Side chains at the interface of a minibinder and an EthD domain protein

The surface covered by this binder ran from the end of a helix, along a long loop, to a strand of an EthD domain-containing protein from Mycobacteriales. It mixed hydrophobic and acidic side chains with exposed backbone. The binder was a helical miniprotein of 74 residues. Every structure and outcome here was predicted by computer, and none was measured.

Target sequence: MPDNIVRAILIAHVQPKDNLEDEFNRWYDDIHIPQVVDRIAGVVSGKRYRYAEEQLVDASGAPPTRYLTMYEIETHDLADTVDRLGAALTDGTLDMSESLDTENQPPILHFYGSVSS

Starting binder: SLGVTMEELNEMAAFLARKAKAAQRRIRELMREGLGSEPAQRENSILWQLLYAIGAAWKVINALKEMIREEEAQ

In silico complex, binder last:
Amino acid sequence: MPDNIVRAILIAHVQPKDNLEDEFNRWYDDIHIPQVVDRIAGVVSGKRYRYAEEQLVDASGAPPTRYLTMYEIETHDLADTVDRLGAALTDGTLDMSESLDTENQPPILHFYGSVSS
Amino acid sequence: SLGVTMEELNEMAAFLARKAKAAQRRIRELMREGLGSEPAQRENSILWQLLYAIGAAWKVINALKEMIREEEAQ
Repeated sequence: MPDNIVRAILIAHVQPKDNLEDEFNRWYDDIHIPQVVDRIAGVVSGKRYRYAEEQLVDASGAPPTRYLTMYEIETHDLADTVDRLGAALTDGTLDMSESLDTENQPPILHFYGSVSS
Repeated sequence: SLGVTMEELNEMAAFLARKAKAAQRRIRELMREGLGSEPAQRENSILWQLLYAIGAAWKVINALKEMIREEEAQ
């Protein structure tokens, strides 16, 4: 049972507020990802992506946000890791930025568990 | 005196923690349903703004707690 590691990812769709994109990118790279990885047990890495100009099919319009962060998760208890991430958003564990859009295109957070062992 | 007690600040923090969890649960429900309607999108936006407001309040509460601890240590 000690080797019962759950592998998962968190996909965070995120958007900067208008005119605050440079501040958003600096905060995300320099503060947010390092804090999440360092302070949230089970989160082992985070990597940022921007919606590409190149797309296979553009049938449904724009993506929900221009930016996406993929966090890799390795934990003995995914539900616990999800709860810790949720608490960290509001309990001072993470330094949140006013540059994050919470109004027009607010964050969309999806967890995916590994389908393979 | 700061006009509040440590006990009152702990009660406020506990209340805010419960509301943050409730807001996050509601966001997850909206996302499961797909955010397909404008009312759902608006509720989701307001809940995220509420989470930010709760975080700001929590920081002030913790600062007040620290001030009380410093006074009691003197």

Each design was made from the baseline, the best binder up to that point, and its mutations were kept only if it did better. Mutations are always in the binder, and residues numbered 86 or higher always belong to the target.

The first design combined Q24L and W48Y. Q24 had hydrogen-bonded to the backbone of G86, while W48 lay against L89, P106, P107 and L109 and bonded to the P107 backbone. The pair underperformed in silico. No reliable pose emerged, possibly because both hydrogen bonds were disturbed.

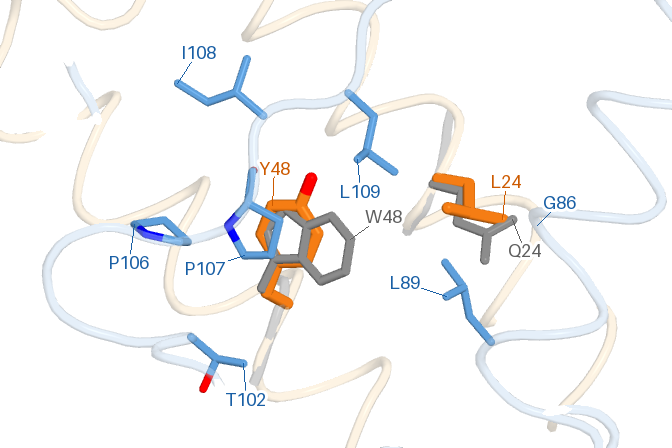
W48Y and Q24L laid onto the earlier pose near G86, P107 and L109, with old side chains gray, new ones orange and target residues blue. Dashes in these pictures mark polar contacts in a single prediction; a bond that most other predictions lack is treated as absent in the text.

S45L and L51Y replaced a serine bonded to the backbone of T102 and E103 and a leucine resting on T90. This design came out behind in the prediction, with its placement uncertain. Leucine has no hydroxyl to offer the loop, though either mutation could have been responsible.

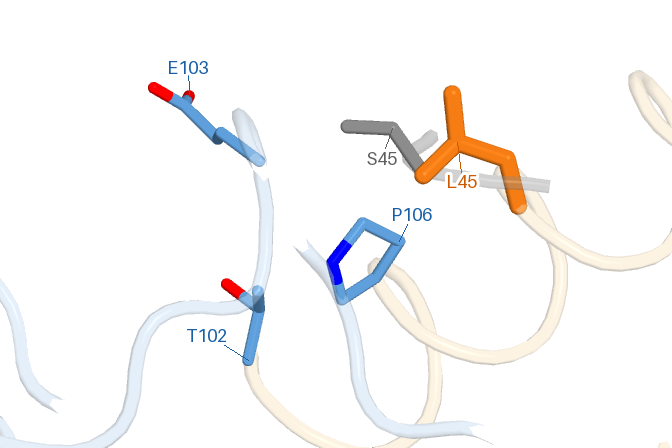
S45L beside target T102, E103 and P106.

Q49H changed a glutamine that leaned on T102 and E103. It underperformed, leaving no dependable structure to explain why.

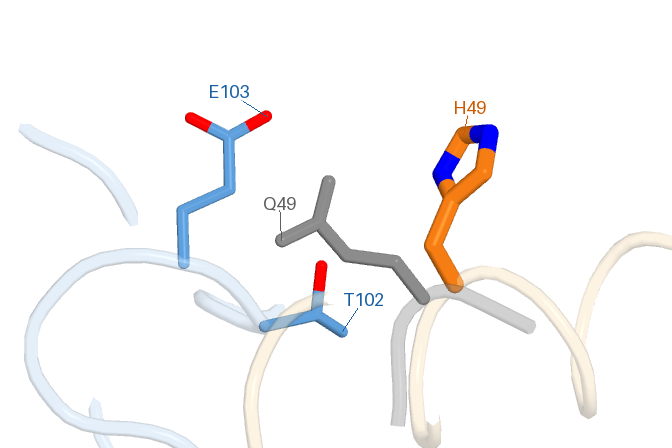
Q49H beside target T102 and E103.

Y52M and W58N removed two aromatic side chains. Y52 had touched M96, L100 and T102 and bonded to the S97 backbone, and W58 had rested against D91. The design outperformed the start by a wide margin in silico and became the baseline. M52 kept the M96 contact, while N58 stayed against D91 and bonded to the T90 backbone. Binder K59 now reached G92 and D95, and I54 eased off T90. Smaller side chains may have let the helix settle better, but neither mutation was tested alone.

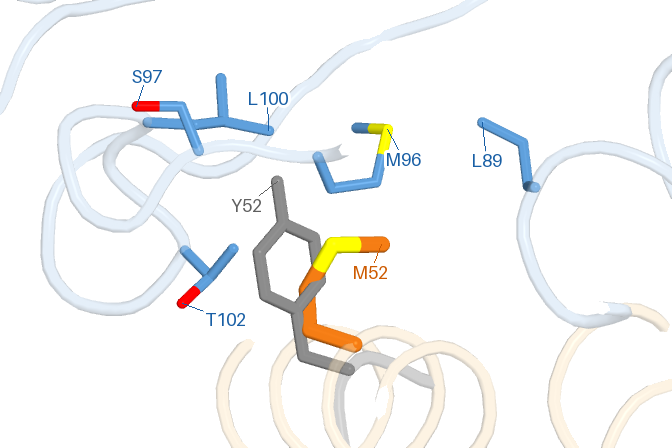
Y52M among target M96, S97, L100 and T102.

W48L replaced the tryptophan, which now contacted T102, P106, P107 and L109. The prediction put it far behind. Leucine reached only T102 and P106, the P107 hydrogen bond vanished, and contacts loosened at binder positions 24, 45 and 59. Tryptophan probably suited this spot because its ring offers both a broad surface and an NH donor.

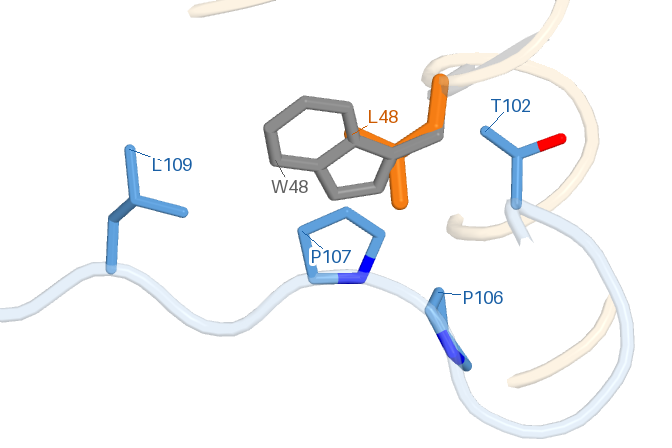
W48L with target T102, P106, P107 and L109.

W48R altered the same tryptophan, together with K59Q. K59 had bonded to the G92 backbone and formed a salt bridge with D95, despite lying near the target's positive R39. The design underperformed badly and could not be placed with confidence. Putting charge on a largely nonpolar patch and removing a salt bridge were both plausible costs.

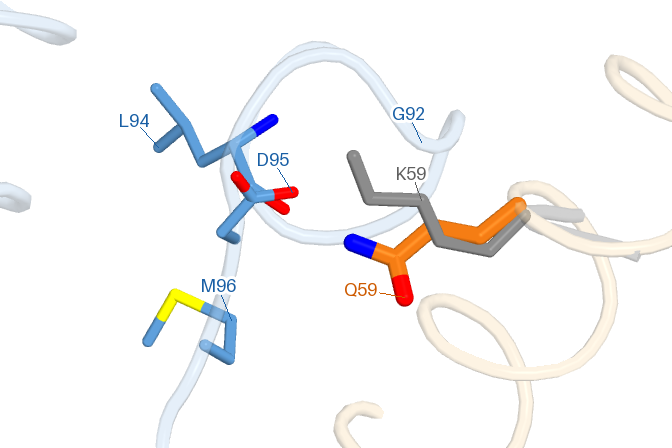
K59Q laid onto the earlier pose near target G92 and D95.

S45G, Q49R and L51F changed the two residues facing T102 and E103, plus the leucine on T90. Together they came out behind. Glycine lost serine's hydrogen bonds, arginine held only T102, and phenylalanine stayed on T90. New contacts elsewhere apparently did not make up for the looser hold on the loop.

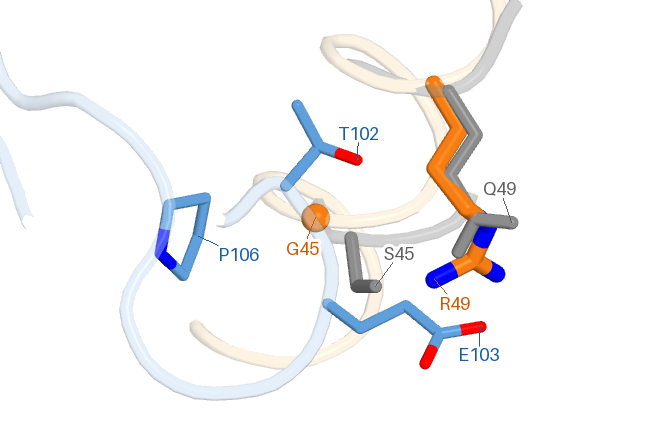
S45G and Q49R near target T102, E103 and P106.

N62S shortened an asparagine bonded to the backbone of D91. It underperformed the baseline. Serine only grazed D91 and was probably too short to keep the bond.

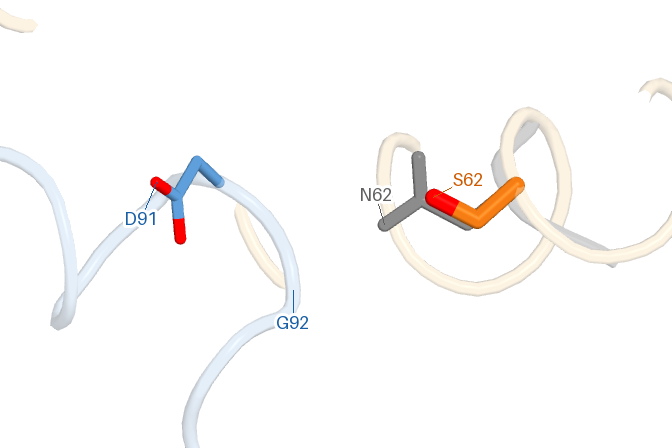
N62S beside target D91 and G92.

Next came N44M, Q49K and K59F. N44 had brushed P106, Q49 had lain against T102 and E103, and K59 had paired with D95. The result fell far behind in the prediction. M44 packed against P106 and K49 formed a salt bridge with E103, but F59 hardly reached G92 or D95. The loss at position 59 may have outweighed those gains.

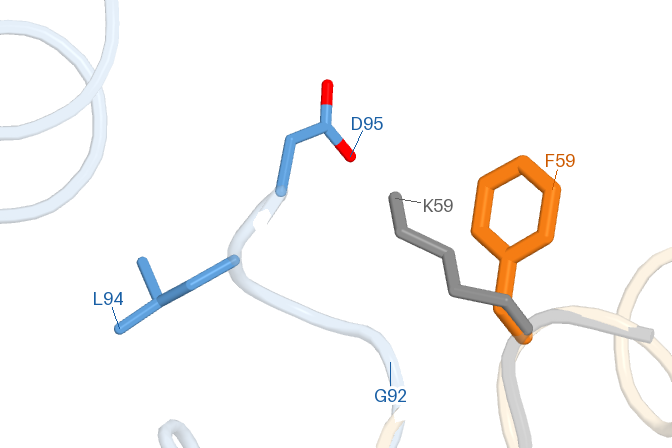
K59F near target G92, L94 and D95.

Q49H was then tried on the current baseline, where the glutamine still touched T102 and E103. It underperformed here too. Histidine kept both neighbors and added hydrogen bonding to T102, so the contacts did not explain the result.

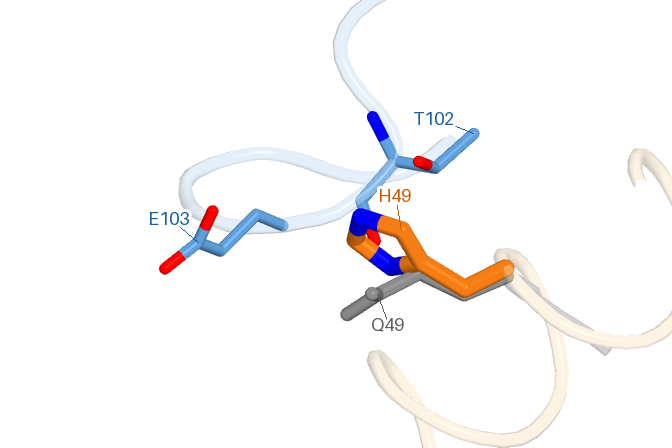
Q49H with target T102 and E103.

W48Y and N62E replaced the side chains bonded to the backbones of P107 and D91. This design came out far behind, without a trustworthy pose. Tyrosine places its donor differently from tryptophan, and glutamate might have been repelled by D91.

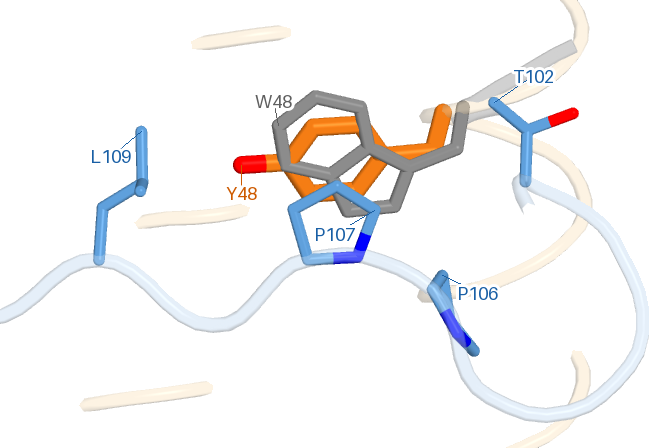
W48Y among target T102, P106, P107 and L109.

G55M added a side chain where glycine had skimmed L89, T90 and G92. In silico, it underperformed. Methionine packed against T90 and M96, while binder W48 lost touch with T102. Nonpolar bulk alone may have been a poor match for the exposed backbone here.

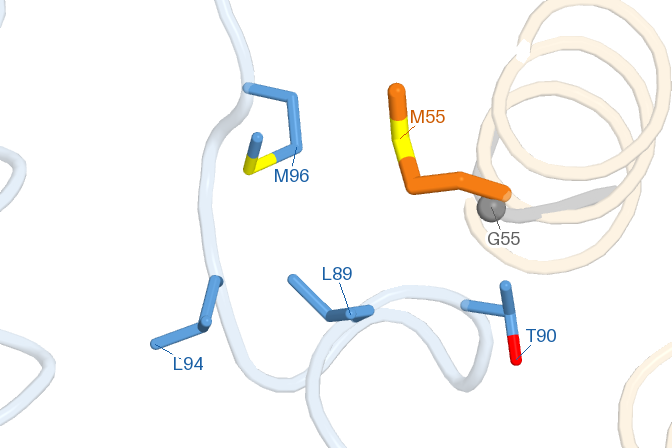
G55M among target L89, T90, L94 and M96.

L51F and I54Q changed a leucine resting on T90 and an isoleucine just within reach of it. The pair came out well behind the baseline. Both positions met T90 much as before, and binder M31 lost I108 while other contacts formed. These shifts did not account for so large a drop.

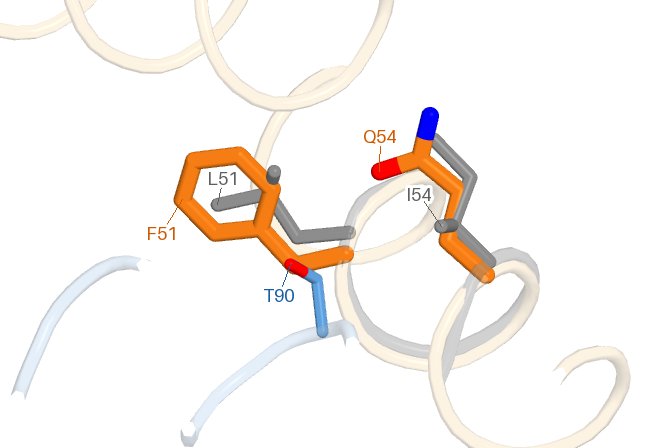
L51F and I54Q around target T90.

S45N and N62D altered the residues bonded to the backbone at T102 and E103 and at D91. The design underperformed heavily. N45 kept the bond to E103 but lost the one to T102, and D62 scarcely met D91. Aspartate cannot donate asparagine's hydrogen bond, and its charge was probably unwelcome beside another acid.

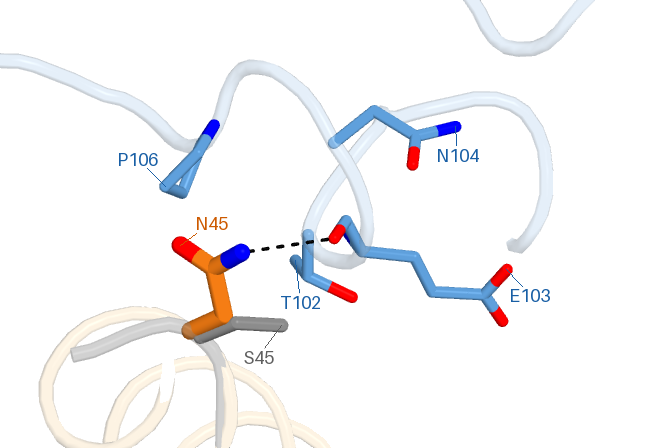
S45N near target T102, E103, N104 and P106.

Q49M, K59Y and N62K replaced the glutamine on T102 and E103, the lysine paired with D95 and the asparagine bonded to D91. The prediction placed this design far behind. M49 preserved the packing, but Y59 made no lasting contact, K62 only brushed the loop, and binder S45 lost its bond to T102. The missing polar interactions were the likely cause.

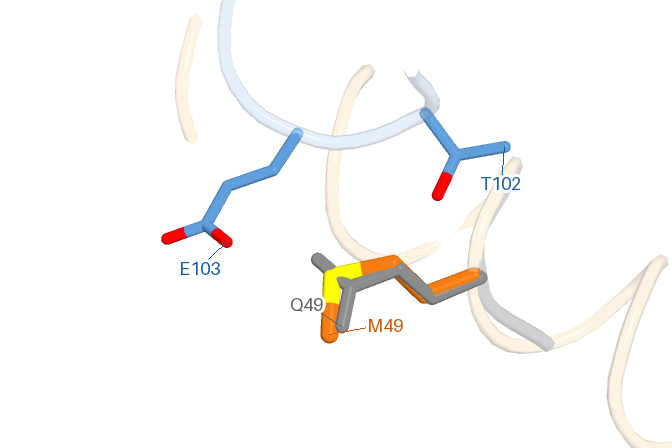
Q49M beside target T102 and E103.

S45H and W48M changed the serine on T102 and E103 and the tryptophan spanning T102 to L109. They underperformed by a large margin. Histidine bonded to T102 but not E103, and methionine lost L109 and the P107 hydrogen bond. Binder M52 also left M96. As with leucine, a side chain without a ring seemed unable to stand in for tryptophan, although H45 may have contributed.

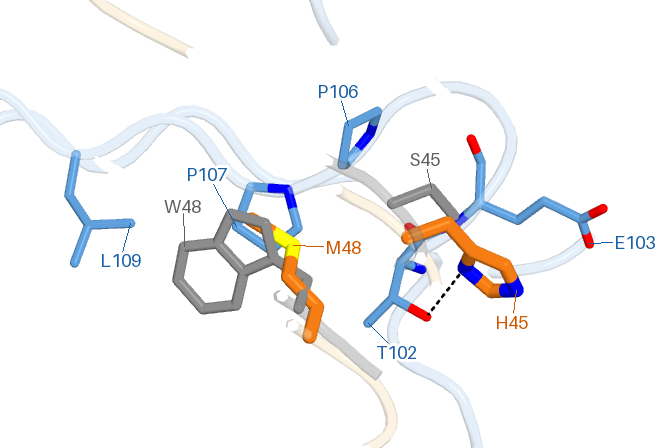
W48M and S45H near target T102, E103, P107 and L109.

Q24F replaced the glutamine that touched G86 and bonded to its backbone. It came out ahead in the prediction and became the baseline. The ring gave up that bond but lay across G86, L89 and T90, suggesting that broader nonpolar packing was worth more on this target helix.

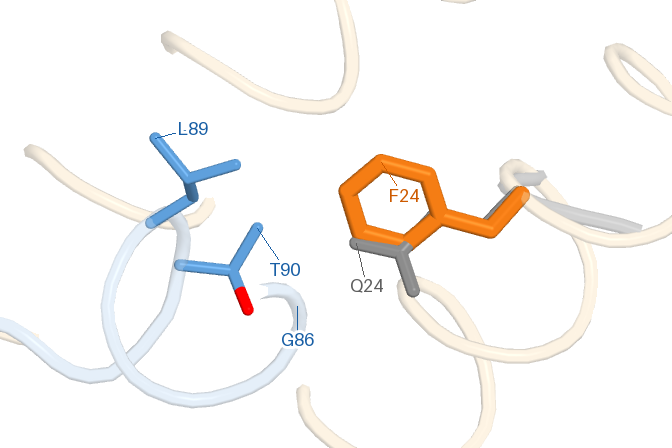
Q24F against target G86, L89 and T90.

M31E, G55Q and A56R came together. M31 had rested on I108, G55 had made only glancing contacts, and A56 had no regular partner. The design outperformed the baseline in silico, and all three mutations were kept. E31 hydrogen-bonded to H110, R56 formed a salt bridge with E98, and Q55 packed against T90 and M96 while bonding to the L94 backbone. Binder K59 lost its G92 hydrogen bond and its packing against D95, but kept the salt bridge. Glutamine's polar tip may have supplied what methionine lacked at position 55, though the gain could not be assigned to one mutation.

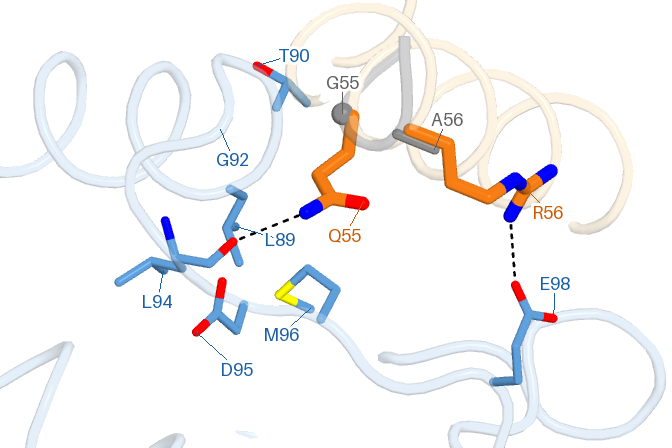
G55Q and A56R near target T90, L94, M96 and E98.

That design was the best overall. Carrying Q24F, M31E, Y52M, G55Q, A56R and W58N, it came out far ahead of the start, with a confidently predicted interface.

Final binder: SLGVTMEELNEMAAFLARKAKAAFRRIRELEREGLGSEPAQRENSILWQLLMAIQRANKVINALKEMIREEEAQ

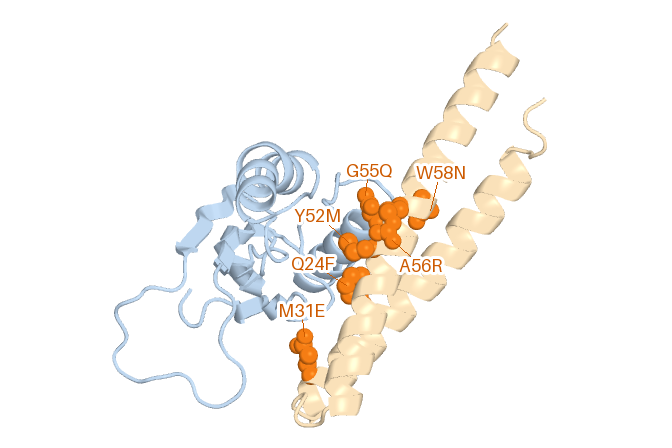
The final complex, with the target pale blue, the binder pale orange and side chains that differ from the start as orange spheres.

For this target, the predictions favored aromatic packing combined with hydrogen bonds to exposed backbone. The clearest preferences, each tested by a single mutation, were tryptophan at binder position 48 over P106, P107 and L109, phenylalanine at 24 on the target helix, asparagine at 62 beside D91, and glutamine over histidine at 49.

Evidence from combined mutations favored a small hydrogen-bonding serine at 45, leucine at 51, methionine at 52 with asparagine at 58, and polar side chains at 31 and 55. It also favored positive charges at 56 and 59, facing E98 and D95. The predictions argued against replacing W48 or putting methionine at 55 and, less directly, against aromatic rings at 51 or 59 and charged residues at 62.